User: The target is an HxlR family transcriptional regulator from Bacteroidota.

Target sequence: MPFTHHNGPKPTPAQCYNKLNAAGDALYVIGGKWRLRIIIALAEGHKRFNEIQRAIHGISARVLSNELKELEINGFLIRKVYTDFPVSIEYELTPYSDTLSPVIESLISWGEMHRQTIMHSEKPEAIATPVLEEIL

Starting nanobody, numbered sequentially along the chain: EVQLVESGGGLVQPGGSLTLSCAASGFTDDVYIMAWYRQAPGKKRELVAGIDDTGLTFYDDSVKGRFTISRDNAKNSVYLQMNSLRAEDTAVYYCARGGLLDDDPDSVVWGQGTLVTVSS

Predicted starting complex, target first:
Amino acid sequence: MPFTHHNGPKPTPAQCYNKLNAAGDALYVIGGKWRLRIIIALAEGHKRFNEIQRAIHGISARVLSNELKELEINGFLIRKVYTDFPVSIEYELTPYSDTLSPVIESLISWGEMHRQTIMHSEKPEAIATPVLEEIL
Amino acid sequence: EVQLVESGGGLVQPGGSLTLSCAASGFTDDVYIMAWYRQAPGKKRELVAGIDDTGLTFYDDSVKGRFTISRDNAKNSVYLQMNSLRAEDTAVYYCARGGLLDDDPDSVVWGQGTLVTVSS
């Protein structure tokens, strides 16, 4: 239901509290500048620390290391250690991370629409010539 | 310049214990893996244990339950406590340090190694 559409029944105070709490819980776990972008990079096949860092412009190594630790604690990824020489660590999304697919799809769709809106918010050039319209 | 210096190797009887130390100097990275490898005569160098910058530890199955890796960030040092030593643990033990994603073998910094001999 659109927020600017007023034809539906008003939510109760309990329904409002429940929605705010649910949104708060989600943002506590997956909010912030980096977490969903890290999940997207992993979903696109980036597996190693340097690969993930290069895929996410502007993230520092320390921030990426901390975010990967938090995502692992929250059950969205695991670290796989390969003990062949030399040792390597790969990061892999868990099946639970699939529950985020609709969220990520909506985020991307809205972000693309918003970016296009900003890029096309230019002055209409037709307004700049009202005198010519009278002459003609 | 970067450097790793191992110490603590020696001769020990089967069932004995040793503690290896690796002191790191000159490193400016704060996202890394430090590990112990060993190489017995005629064998390839193999992982023993490792620890990353977040404290995640990992071990080769042959040493699990007998060896413990730990670190002291204030001293830039990593330790390998080796208990219940066996003759097959005889090797040169090397400390190694790389970036978190050791995907270039040539970027790994190695120490010179310390000999551990388990023999009666």

All structures and effects on binding are computed by a model, not measured.

What does L101->F in CDR3 do in the first round?

Reply: It is predicted to weaken binding. L101 rests against the target's F49, whereas the variant cannot be placed reliably on the target. A rigid ring may fit there less easily than leucine. The starting design remains the running best.

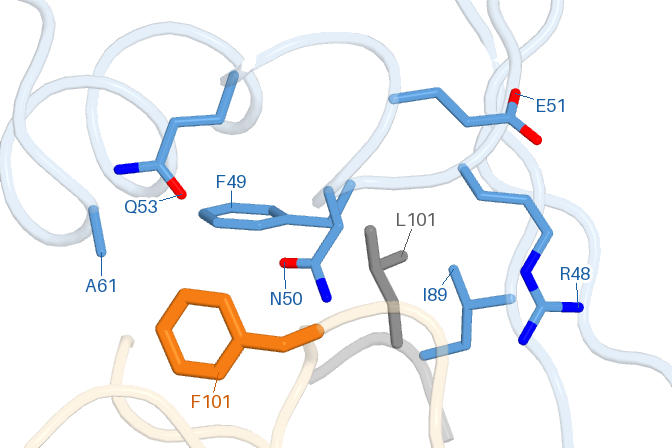
L101->F near target F49, N50 and A61, with the old side chain gray, the new one orange and target residues blue. Throughout, dashed lines are the polar contacts of just the one model drawn; the text follows the consensus of the predictions, so the two can differ.

User: What about its neighbour, D102->G?

Reply: A predicted loss, so D102 stays. The aspartate has no persistent target contact and the variant's pose is uncertain, so contacts do not explain this. Glycine may make CDR3 too flexible.

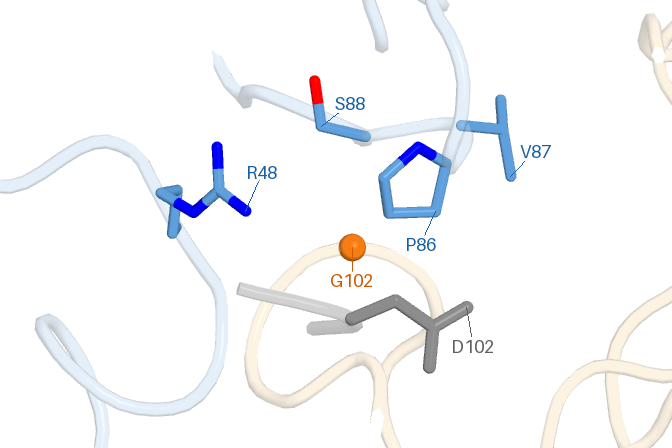
D102->G near target R48, P86 and S88.

User: How does D30->E + I33->M + F58->L, across CDR1 and CDR2, fare?

Reply: It is expected to reduce affinity sharply and is dropped. D30 forms a salt bridge with target R62, I33 touches target I89, and F58 lies against target V81 and V87. The substitutions preserve charge or hydrophobicity but alter shape. No dependable complex emerges, and this round cannot separate their effects.

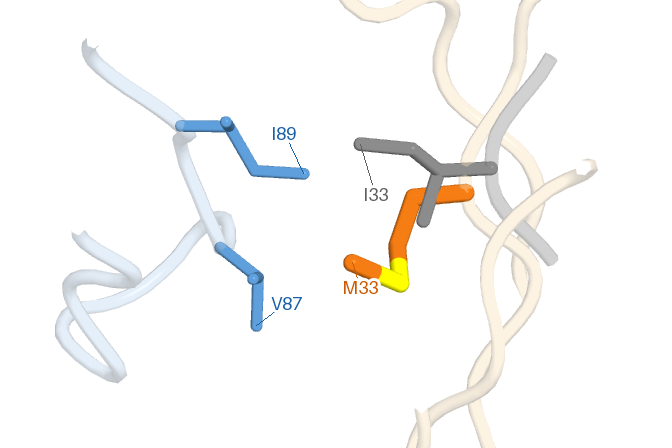
I33->M beside target V87 and I89.

User: And T57->I in CDR2 with L100->F + D106->E in CDR3?

Reply: The set is predicted to be strongly deleterious and is not kept. Only L100 has a steady contact beforehand, with target F49. Crowding by the larger ring is plausible, but the variant's placement is unclear and either other substitution could contribute.

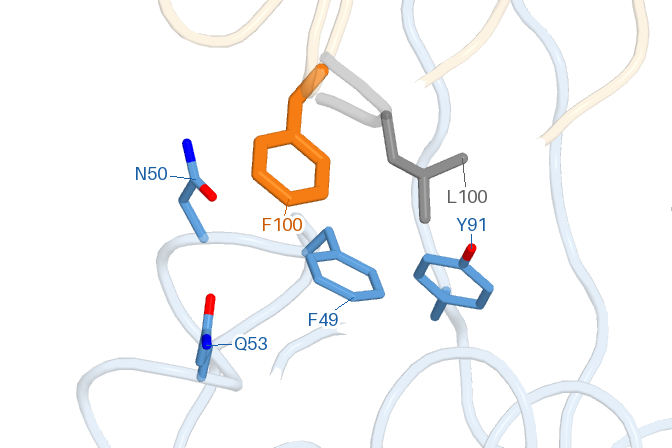
L100->F near target F49, N50 and Y91.

User: What happens with V31->I + L101->A + D102->L, in CDR1 and CDR3?

Reply: Predicted binding weakens greatly, leaving the running best unchanged. V31 sits against target F49 and A61, and L101 also meets that F49. Reshaping both may disturb the fit around the ring, though the loop loses a charge too, and there is no trustworthy pose to inspect.

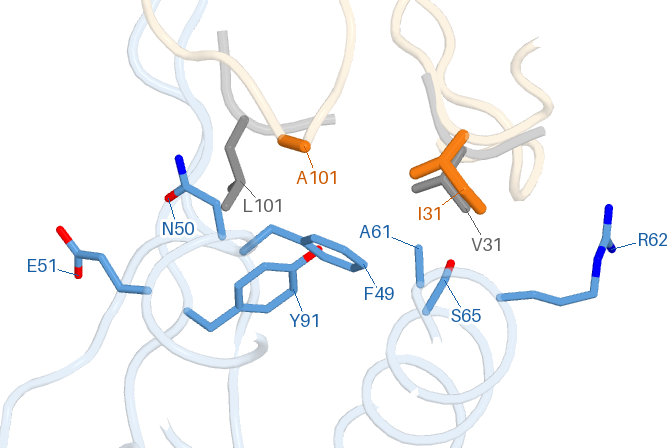
V31->I + L101->A around target F49 and A61.

User: What does V31->A do alone?

Reply: It brings a large predicted loss, so valine stays. The model settles on no clear binding mode. Alanine is probably too short to fill the space valine occupies against target F49 and A61.

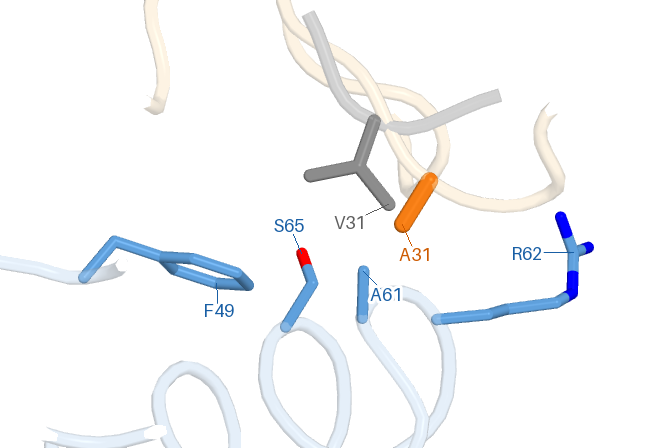
V31->A near target F49, A61 and R62.

User: And a larger residue there, V31->Y?

Reply: That too is expected to reduce affinity greatly, again without a reliable pose, and is discarded. Tyrosine may be too bulky for the space by target F49 and A61. Together with alanine, it suggests a site closely matched to valine's size.

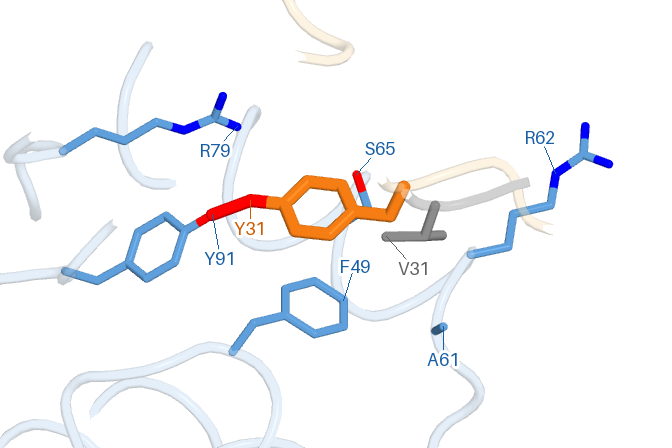
V31->Y near target F49, A61 and Y91.

User: What is the effect of F58->E in CDR2?

Reply: It is predicted to weaken binding severely, so F58 is retained. The ring covers target V81 and V87, while the glutamate variant has no well-defined placement. A carboxylate is costly to strip of water and is probably a poor partner for these nonpolar side chains.

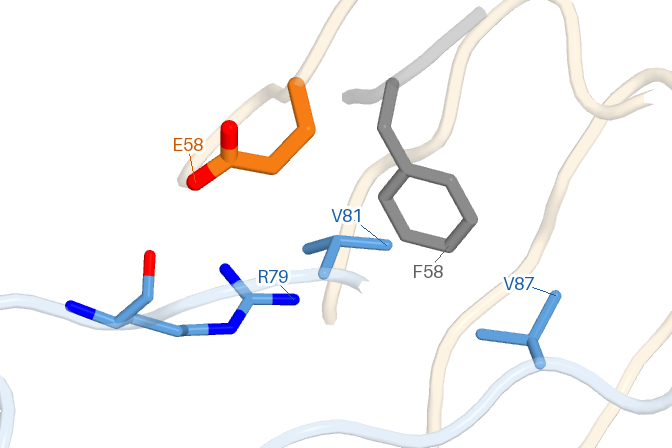
F58->E beside target R79, V81 and V87.

User: How about I33->E + D52->N + L56->F, in CDR1 and CDR2?

Reply: A large loss is predicted, and the starting design is still the running best. Originally I33 contacts target I89, while D52 forms a salt bridge with target R79 and L56 leans on that arginine. Adding charge at a hydrophobic contact and removing it from an ion pair could both hurt, but the pose is uncertain and no substitution is isolated.

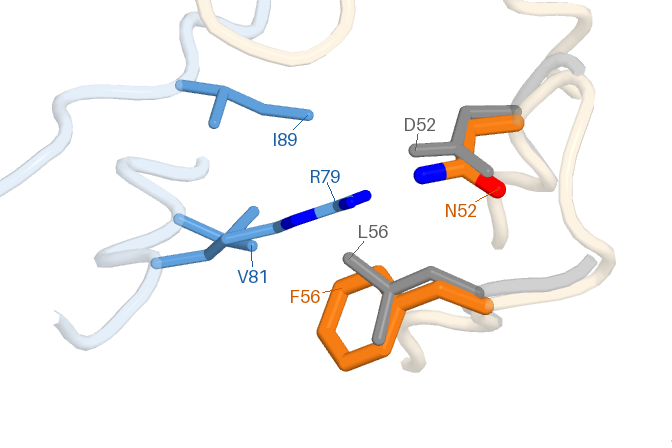
D52->N + L56->F near target R79, V81 and I89, with the variant laid onto the earlier design's pose.

User: What does D52->E do?

Reply: It is predicted to be neutral. Glutamate preserves the salt bridge to target R79, and its longer chain packs against that residue and target I89. Elsewhere, binder L101 gains contact with target A61, but binder T54 loses its hydrogen bond to target R79. These changes may cancel out, and the running best keeps D52.

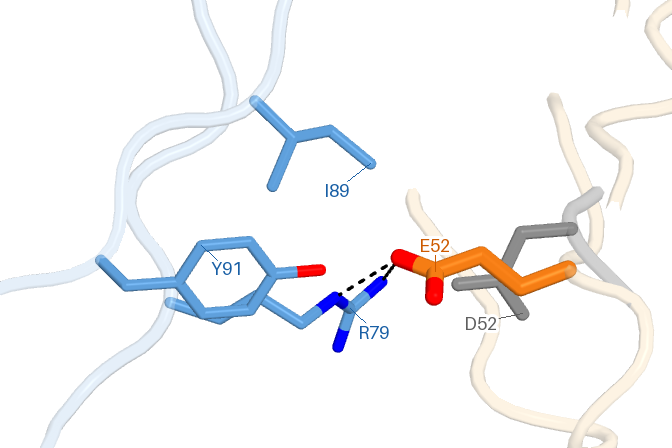
D52->E beside target R79, I89 and Y91.

User: And G98->Q + L101->A + D103->P, all in CDR3?

Reply: This combination is predicted to strengthen binding greatly and becomes the running best. Where G98 has no steady contact, Q98 lies against target V87 and hydrogen-bonds to its backbone. A101 still reaches target F49 despite being smaller. P103 trades the aspartate's contact with target R48 for packing against target P86 and S88, and binder V108 now meets target F85.

CDR3 thus engages more of the target's stretch from F85 to S88. Glutamine's amide suits an exposed backbone, and proline may stiffen the binder's loop, but this round cannot assign the gain to any one substitution.

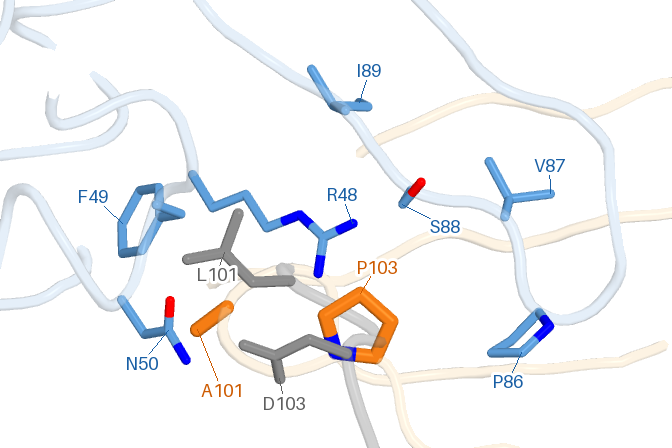
L101->A + D103->P near target R48, F49, P86 and S88.

User: What does D52->E do on this new background?

Reply: Here it is expected to enhance affinity, and it is carried forward. As before, E52 keeps the salt bridge with target R79 and adds packing against target R79 and I89. This time the backbone of binder T57 also gains a hydrogen bond to that arginine, with no contact lost elsewhere. That may explain why the same substitution fares differently on the two backgrounds.

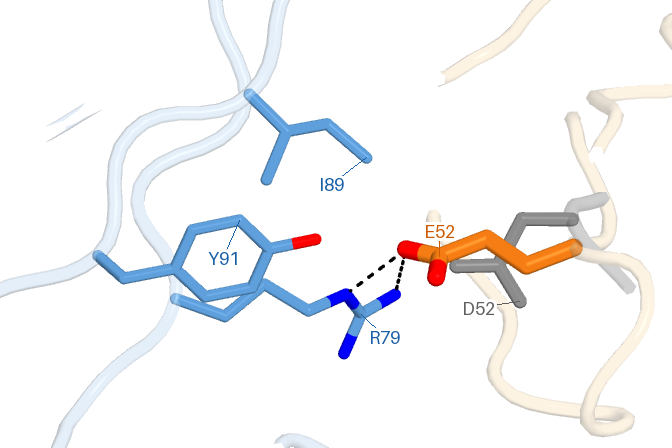
D52->E with target R79, I89 and Y91.

User: What if three positions revert, with E52->D + A101->L + P103->D?

Reply: The reversion is predicted to be deleterious, so the running best stands. D52 retains only the salt bridge to target R79. L101 touches target F49 but lacks the backbone hydrogen bond that A101 makes to target N50. D103 exchanges packing against target P86 and S88 for a salt bridge with target R48 and a hydrogen bond to target N50. Binder L56, T57 and L100 also lose contacts with target K69, R79 and I89, respectively.

This variant differs from the start only by G98->Q. Its predicted loss is smaller than the earlier CDR3 gain, hinting that Q98 supplies part of that benefit.

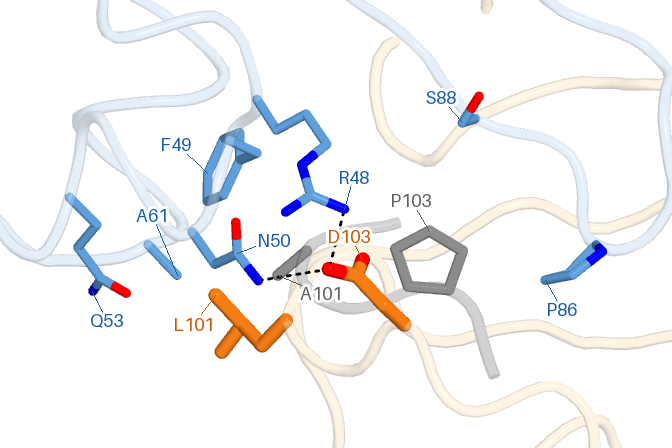
A101->L + P103->D near target R48, F49, N50 and P86.

User: How does F58->L fare by itself?

Reply: Predicted affinity falls steeply, and leucine is not adopted. Phenylalanine covers target V81 and V87, whereas leucine only grazes target V81 and T83. Binder I33 loses target V87 and I89, and binder E52 no longer packs against target R79. New contacts from binder Q98 to target P86 and binder D102 to target N50 apparently do not compensate.

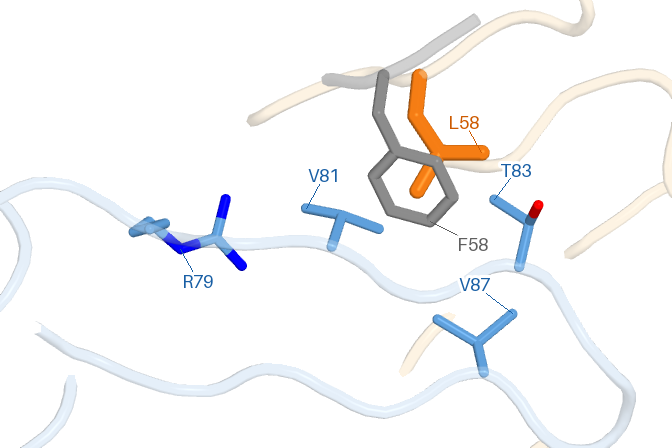
F58->L beside target V81, T83 and V87.

User: And F58->I?

Reply: Isoleucine is also predicted to be strongly deleterious, so F58 stays. I58 reaches target V81 but not V87. Binder I33 and E52 lose the same packing as with leucine, while binder Q98 and D102 again pick up target P86 and N50. Hydrophobicity alone seems insufficient: the broad ring probably spans both valines and helps seat its neighbours.

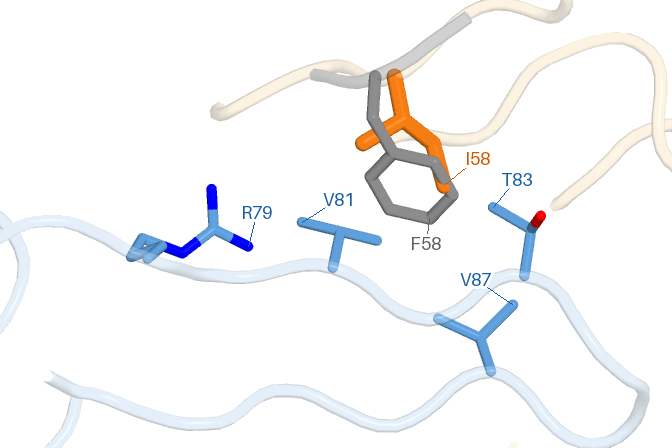
F58->I beside target V81, T83 and V87.

User: Which design is best overall, and what does this target want from a binder?

Reply: The best carries D52->E + G98->Q + L101->A + D103->P. It has a confidently modelled interface and is predicted to bind much more strongly than the start.

Final sequence: EVQLVESGGGLVQPGGSLTLSCAASGFTDDVYIMAWYRQAPGKKRELVAGIEDTGLTFYDDSVKGRFTISRDNAKNSVYLQMNSLRAEDTAVYYCARQGLADPDPDSVVWGQGTLVTVSS

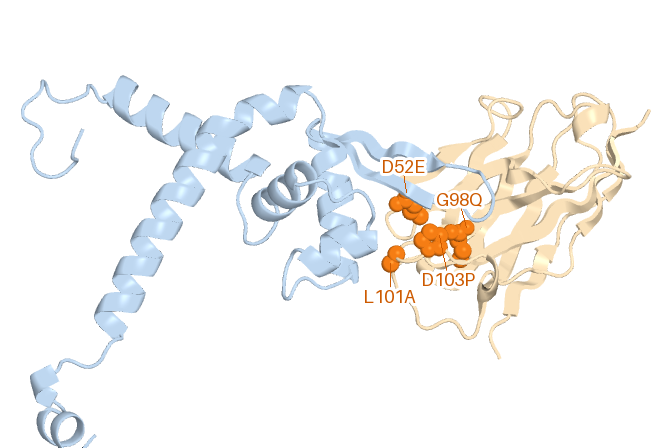
The final complex, with the target pale blue, the binder pale orange and side chains that differ from the start as orange spheres.

The predictions favor close, largely nonpolar coverage of the target from V81 to I89. An aromatic F58 spans target V81 and V87, supported by binder I33 and L47, while binder Y37, P105, V108 and W110 gather around target F85. Q98, bonding to the backbone of target V87, and P103, against target P86 and S88, are favored as a set with A101.

Around target F49, they favor the binder's aliphatic V31, L100 and A101. Acidic side chains meet the target's arginines, binder D30 pairing with R62 and binder E52 with R79, although glutamate outperforms aspartate at 52 only with the revised CDR3.

The predictions disfavor replacing binder F58 with an aliphatic or acidic residue, shrinking V31 to alanine or enlarging it to tyrosine, and placing phenylalanine at 101 or glycine at 102.